The target is a putative manganese-dependent inorganic pyrophosphatase from Ruegeria, possibly just one domain of it. Its site centres on a loop near the N-terminus, flanked by short strands, helices and an acidic loop.

Target sequence: MRVSDYMTRTVVSLTRDTEILRALHLMHEHDISNAPVVDEEGTLIGILSDRDCIRGVIQGTYHSEFAGLVSDFMSGEVETVGPDDGLIEATRRLMDLPHRLYPVVAGGDLVGVISRRDIISALTEKWQWSS

The binder is a 124-residue nanobody, numbered sequentially rather than by an antibody scheme.

Starting sequence: QVKLEESGGGLVQAGGSLRLSCAASERISDGYPMAWFRQAPGAEREFVAVIDLRRGTTYYADSVKGRFTISRDNAKVTVYLQMNNLKREDTAVYFCAVAKVLLVPVRPKYVEYWGQGTQVTVSS

Structure prediction before any mutation:
Amino acid sequence: MRVSDYMTRTVVSLTRDTEILRALHLMHEHDISNAPVVDEEGTLIGILSDRDCIRGVIQGTYHSEFAGLVSDFMSGEVETVGPDDGLIEATRRLMDLPHRLYPVVAGGDLVGVISRRDIISALTEKWQWSS
Amino acid sequence: QVKLEESGGGLVQAGGSLRLSCAASERISDGYPMAWFRQAPGAEREFVAVIDLRRGTTYYADSVKGRFTISRDNAKVTVYLQMNNLKREDTAVYFCAVAKVLLVPVRPKYVEYWGQGTQVTVSS
Repeated sequence: MRVSDYMTRTVVSLTRDTEILRALHLMHEHDISNAPVVDEEGTLIGILSDRDCIRGVIQGTYHSEFAGLVSDFMSGEVETVGPDDGLIEATRRLMDLPHRLYPVVAGGDLVGVISRRDIISALTEKWQWSS
Repeated sequence: QVKLEESGGGLVQAGGSLRLSCAASERISDGYPMAWFRQAPGAEREFVAVIDLRRGTTYYADSVKGRFTISRDNAKVTVYLQMNNLKREDTAVYFCAVAKVLLVPVRPKYVEYWGQGTQVTVSS
């Protein structure tokens, strides 16, 4: 079982110049709590959570300022997996991390995302759970 | 090599409906997104709709949201685009596409396979 066999390939993504309010709207519209940030080449450059967006909005409101851009609040250190990684081993790495959704990266390029729901689907398929 | 063949295009009056079909030459994996793009004369090819075959989730361009519906058959060989309340602005050649990954908001550079296209013409 490899990550690429179960990952989601239609990926909601952000750019560093996306406004925080727009990013929050996109996450709400697509029912996601975090999203990868990519550059013009499709290279993964960060990750942003809805919590980061809320923080930006509150900070802007308090200081009577524009809420900011994705690049102002994104995390540049991103936990990722590779498409050829073993799914079980990747799951062990990700179990204690805070995000529901993790980027799948090959050669710096974003090629998909893997979520807890993707992992659950893979496990139930493989083990044919009767209950 | 996957080959994509679109059908169902034609001439229709504004306010009318058409249903486009895209048949793939072989089964497409559930994980691979399938999409519709369109190109009006003198314009760049633009995204219309995508369906994620594994999740069944759909994404639409703002210009078609609420009027167009992308769907698939159970065999995963055919994807459909139901186009309702058609407008003159919808006149274009419509292309079926398959990609290894599609980033939403969609950019066409990741499309792996294109169909040859089917003409949709909306008259007043």

Initially, the binder's CDR3 pairs backbone to backbone with target R9, V11 and S13. CDR1 touches target R9, while CDR2 reaches target D5–M7, T10, V12, H30 and D118.

All structures and binding outcomes here are computed, not measured. Mutations are always in the binder, and each variant is built on and compared with the best design so far, the incumbent.

## Variant 1: position 101

Would V101G be a gain or a loss for binding to the target?

Prediction: A large loss. Binder V101 rests against target R9 and V111, and with glycine there the complex cannot be modelled confidently. Removing the side chain probably both empties that contact and loosens the adjoining backbone that pairs with the target.

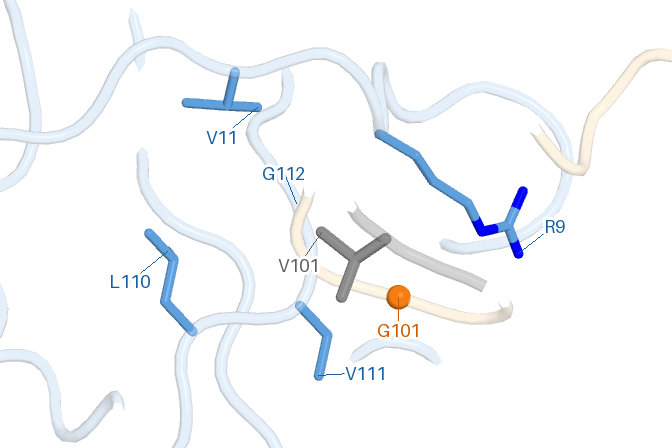
V101G beside target R9, V11 and V111, with the old side chain in gray, the new residue in orange and the target in blue. The close-ups each come from a single predicted structure, whose polar contacts are dashed; the text follows the consensus of the predictions, so the two can differ.

## Variant 2: position 109

Is K109R an upgrade?

Prediction: No, more of a sidegrade. Binder K109 hydrogen-bonds to the backbone of target E40 and E41, whereas arginine reaches only that of E41. Either positive side chain seems to suit this acidic loop. The incumbent keeps lysine.

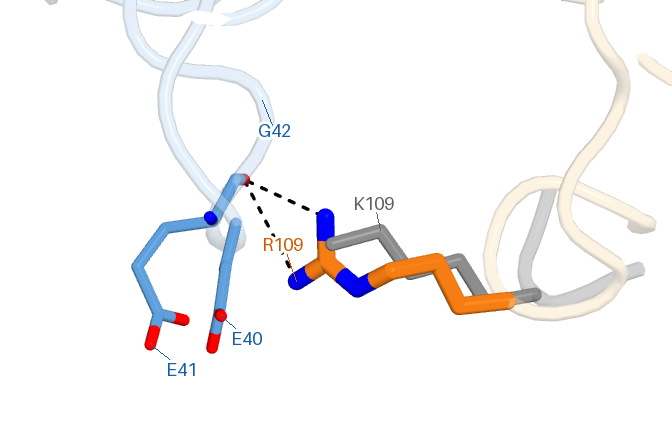
K109R beside target E40, E41 and G42.

## Variant 3: CDR2 and CDR3

What happens to binding in the R54I, L102Q, L103N, K109R variant?

Prediction: It likely goes down sharply, and no reliable binding geometry emerges. In the incumbent, R54 hydrogen-bonds to the backbone of target D5–M7, which isoleucine's side chain cannot do. Binder L102 pairs with the target backbone, and L103 covers target V11, V38 and L110, a hydrophobic patch ill suited to asparagine. K109R is neutral alone, so suspicion falls on the other three.

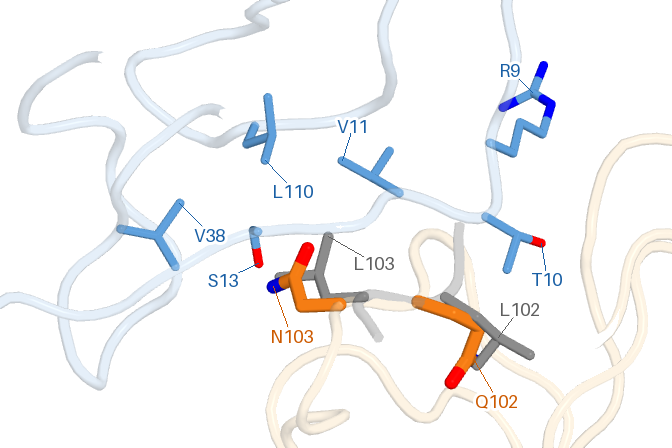
L103N and L102Q near target R9, V11, V38 and L110.

## Variant 4: along CDR3

How do A99L, V101I, V104G and P105K together change affinity for the target?

Prediction: They probably lower it. Binder V104 makes backbone hydrogen bonds with target V11 and S13 and packs on V12, but glycine merely grazes S13. Binder I101 shifts from target R9 toward V11 and L110, while L99 and K105 offer little contact. Some contacts form elsewhere, but binder R55 loses its salt bridge to target D118. Losing both a valine and a proline may leave CDR3 too flexible.

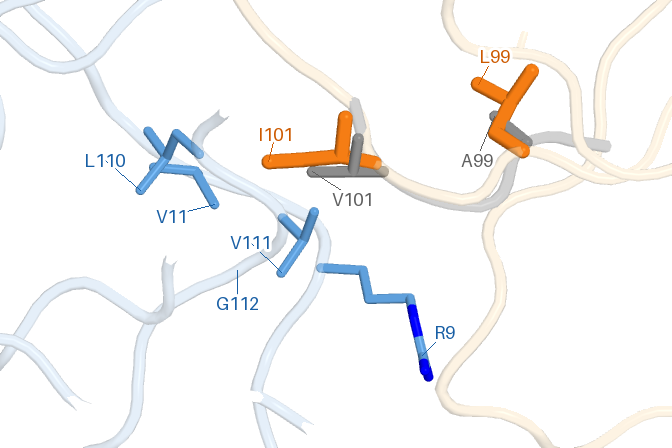
V101I and A99L near target R9, V11, L110 and V111.

## Variant 5: positions 59 and 102

Would Y59W with L102E be a gain or a loss for binding?

Prediction: A loss. Binder Y59 lies across target T10, V12 and H30, while tryptophan retains only H30. Binder E102 preserves the backbone pairing and adds packing on target T10. The larger ring may fit poorly, or the new charge may be costly to bury.

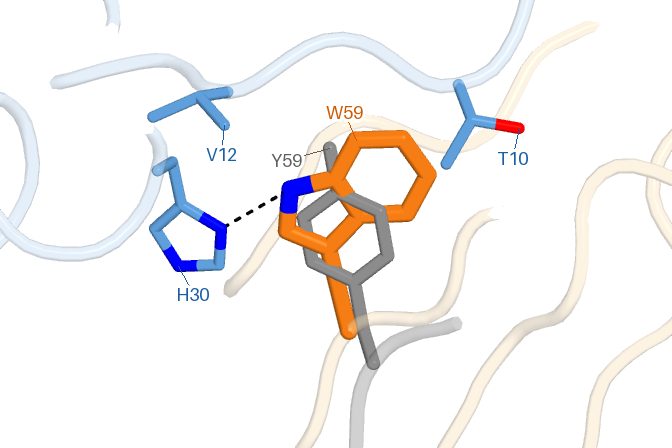
Y59W beside target T10, V12 and H30.

## Variant 6: across CDR2

Is the combination V50M, R54I, R55G, Y59F an upgrade?

Prediction: No, a major downgrade, with no trustworthy model of the complex. The mutations remove the arginines that bond to the target's D5–M7 backbone and D118, and alter two residues that pack on target T10. Losing those polar anchors is a plausible cause, though no mutation is isolated.

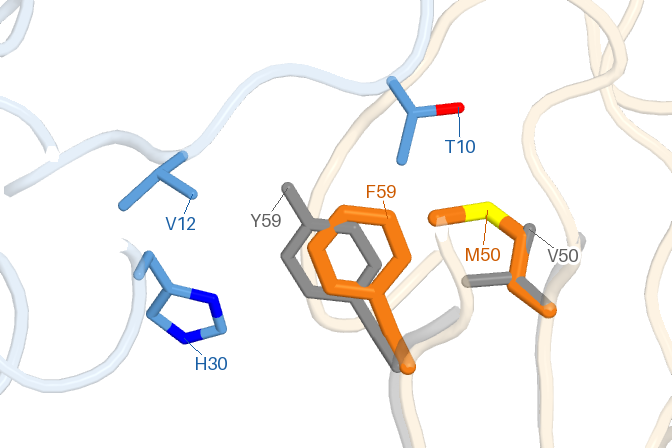
Y59F and V50M near target T10, V12 and H30, with the variant overlaid on the earlier design's pose.

## Variant 7: positions 103 and 104

What happens to binding in the L103F, V104T variant?

Prediction: It likely goes up. Binder F103 keeps leucine's contacts with target V11, V38 and L110 and extends to G42. Threonine is shaped like valine, but its hydroxyl adds a hydrogen bond to the backbone of target S13. Binder P105 now settles against target T15, although Y59 slips off target T10 and V12. Either mutation could drive the gain, and both enter the new incumbent.

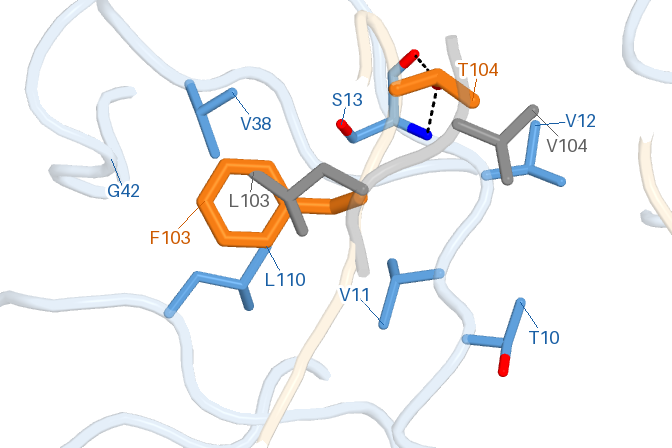
V104T and L103F among target V11, S13, V38, G42 and L110.

## Variant 8: positions 32 and 107

How do Y32W and R107I change affinity for the target?

Prediction: They probably lower it. Binder W32 packs on target R9 just as tyrosine does, and position 107 only skims the acidic loop around target E40 with either side chain. The contacts do not explain the drop, though removing a positive charge near that loop may contribute.

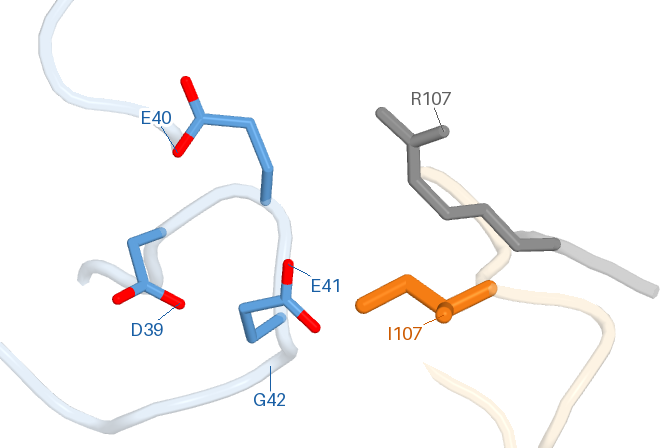
R107I beside target D39, E40, E41 and G42.

## Variant 9: all three CDRs

Would G31R, D52I, L102I and Y110W together be a gain or a loss for binding?

Prediction: A large loss, leaving the binder's placement uncertain. Of the original residues, only L102 is firmly engaged, through its backbone bonds with target R9 and V11. Arginine at binder position 31 might repel target R9, and branched isoleucines might crowd the central loop, but the causes cannot be separated.

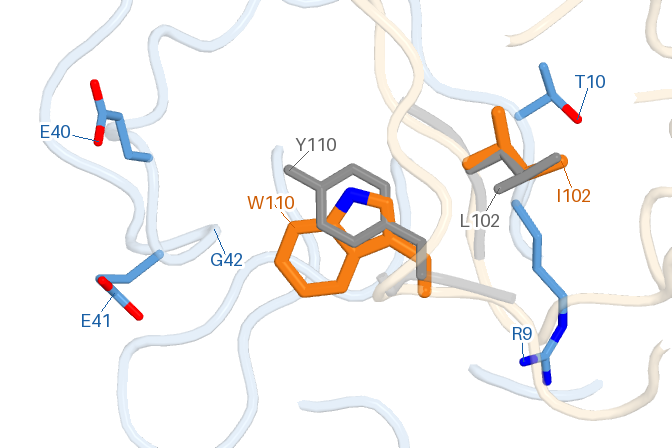
L102I and Y110W near target R9, T10 and E40–G42.

## Variant 10: positions 104 and 105

Is T104I with P105D an upgrade?

Prediction: No, a downgrade. Binder I104 packs on target V11 and V12 but gives up threonine's hydrogen bonds with S13. Binder D105 loses proline's contact with target T15. The added hydrophobic contact apparently fails to cover these losses.

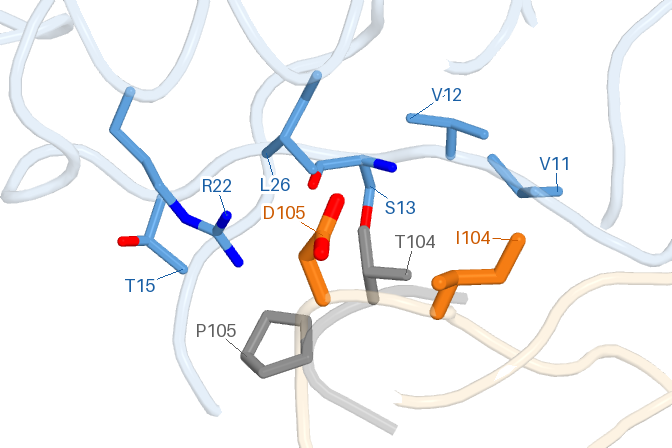
T104I and P105D near target V11, V12, S13 and T15.

## Variant 11: position 59

What happens to binding in the Y59I variant?

Prediction: It likely goes up. In the incumbent, Y59 packs only on target H30, whereas isoleucine engages T10, V12 and H30 together. A compact, branched side chain seems to fit this surface better than the aromatic ring. Y59I joins the incumbent.

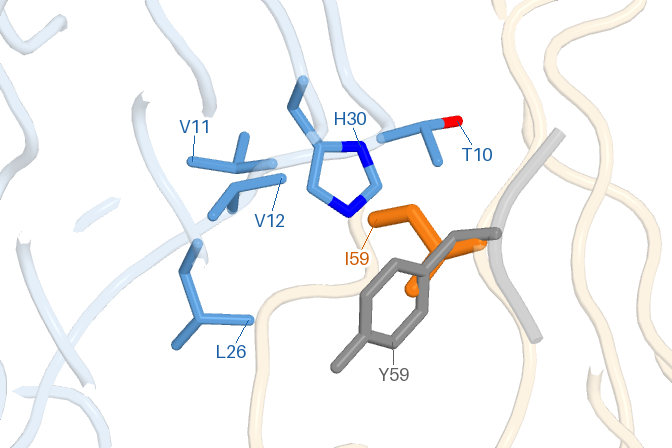
Y59I beside target T10, V12 and H30.

## Variant 12: around the central loop

How do G31S, R55K, T57S and L102F change affinity for the target?

Prediction: They probably raise it. Binder S31 packs on target R9 and bonds to it through its own backbone, where glycine hardly makes contact. Binder K55 retains the salt bridge to target D118, adds a hydrogen bond to the Y6 backbone and lies along M7 and T8. Binder S57 turns a glancing contact with target T10 into a hydrogen bond, and D52 gains one to the backbone of target R9. Binder F102 maintains the backbone pairing. The richer polar network may explain the gain, and all four mutations are carried forward.

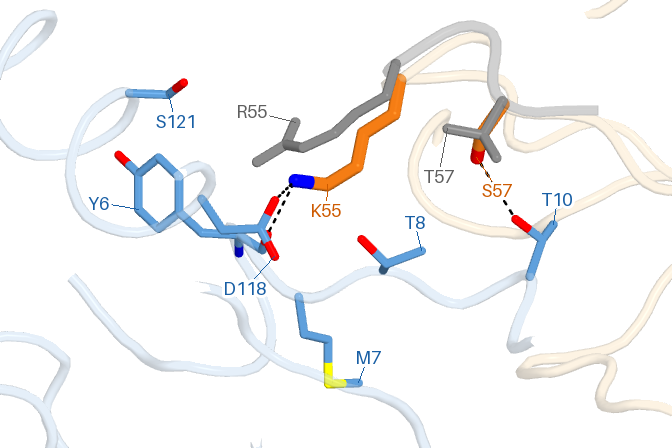
R55K and T57S near target Y6, M7, T8, T10 and D118.

## Variant 13: position 31

Would S31N be a gain or a loss for binding?

Prediction: Neither one. Asparagine still packs on target R9, though the hydrogen bond from the binder backbone disappears, suggesting that this bond matters little. Serine stays.

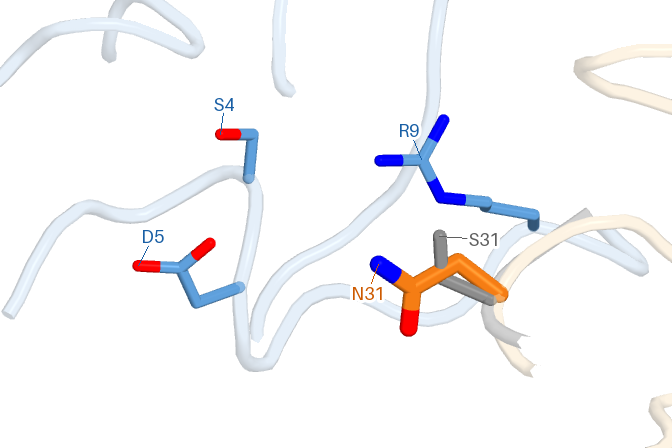
S31N near target S4, D5 and R9.

## Variant 14: position 104

Is T104I on its own an upgrade?

Prediction: No, a downgrade. Isoleucine pairs through its backbone with target V11 and S13 and packs on V11 and V12, but has no hydroxyl for the S13 backbone. Binder D52, S57 and I59 also lose contacts with target T10, and binder D62 approaches the like-charged target E29. Despite a new salt bridge from binder K109 to target E40, the bulkier residue appears to seat the binder less well.

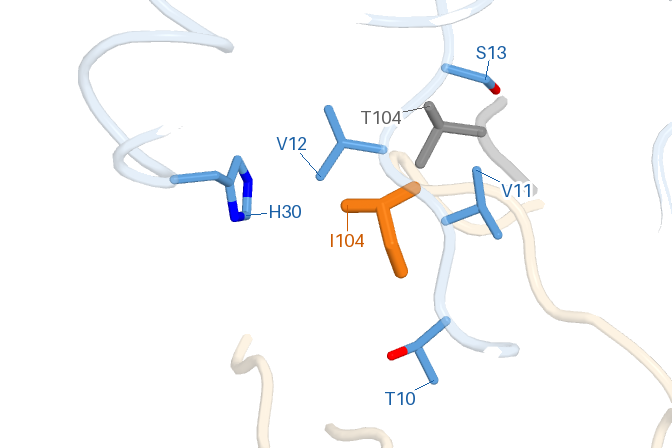
T104I beside target T10, V11, V12 and S13.

## Variant 15: position 32

What happens to binding in the Y32D variant?

Prediction: It likely stays put. By now binder Y32 only brushes target R9, and aspartate makes no lasting contact. An opposite charge nearby does not guarantee a salt bridge. The incumbent keeps tyrosine.

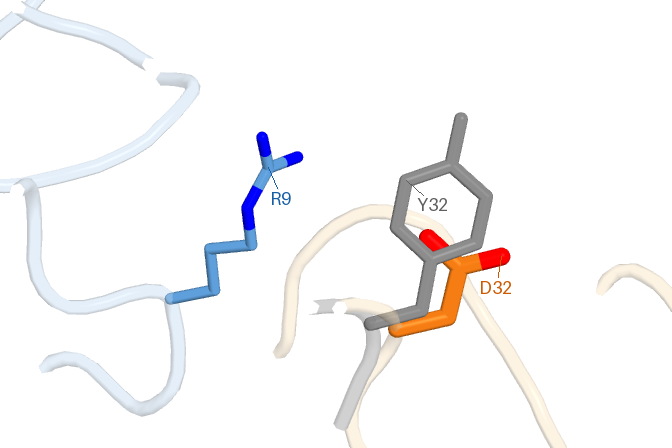
Y32D near target R9.

## Variant 16: CDR1 and CDR3

How do S31N, P33I, F103Y and Y110L change affinity for the target?

Prediction: They probably lower it greatly. Binder Y103 keeps target V11 and L110 but loses V38 and G42, perhaps because its hydroxyl suits the hydrophobic patch poorly. Binder N31 adds a hydrogen bond to target R9, I33 retains proline's contacts, and L110 loses tyrosine's faint touch on target E40. Elsewhere, binder K100 loses its bond to target R9, and D52 its packing on T10. S31N is neutral alone, which points toward the other three.

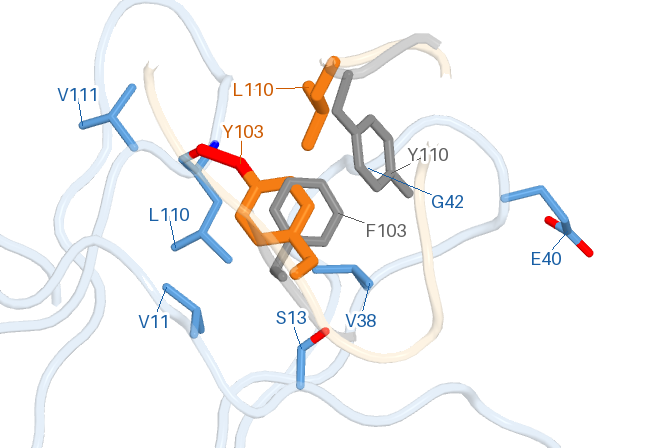
F103Y and Y110L near target V11, V38, E40, G42 and L110.

## What the predictions favor

The best design is variant 12, carrying G31S, R55K, T57S, Y59I, L102F, L103F and V104T. Its interface is modelled with confidence, and its predicted binding is far better than the starting design's.

Final sequence: QVKLEESGGGLVQAGGSLRLSCAASERISDSYPMAWFRQAPGAEREFVAVIDLRKGSTIYADSVKGRFTISRDNAKVTVYLQMNNLKREDTAVYFCAVAKVFFTPVRPKYVEYWGQGTQVTVSS

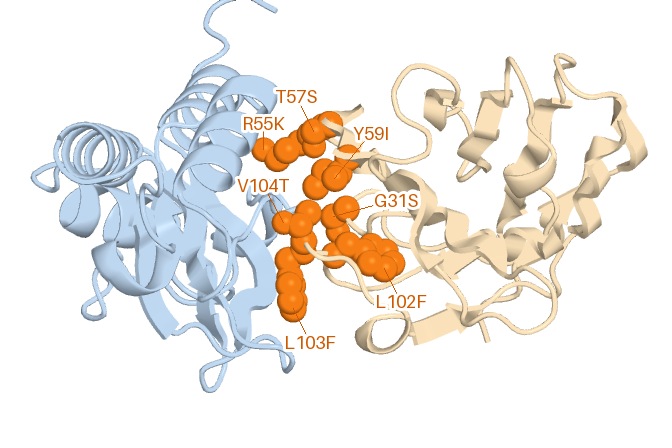
The final complex, with the target in pale blue, the binder in pale orange and side chains that differ from the start as orange spheres.

The predictions favor a CDR3 that pairs its backbone with target R9–S13 through binder positions 102 and 104. Around that pairing, they favor valine at 101 against target R9 and V111, phenylalanine at 103 on the V11, V38 and L110 patch, and threonine at 104 bonding to S13.

In CDR2, the favored arrangement has isoleucine at 59 across target T10, V12 and H30, small polar residues at 52 and 57 beside R9 and T10, and long positive side chains at 54 and 55 reaching the D5–Y6 backbone and D118. Salt bridges from binder D62, K65 and K109 to target R22, E29 and E41 line the rim. Binder positions 31, 32 and 109 each tolerate a substitution.

The clearest things to avoid are glycine at 101 and isoleucine at 104. Polar groups at 103, tryptophan at 59, and loss of P105 or the positive CDR2 residues also look unfavorable, though that evidence comes only from combined mutations.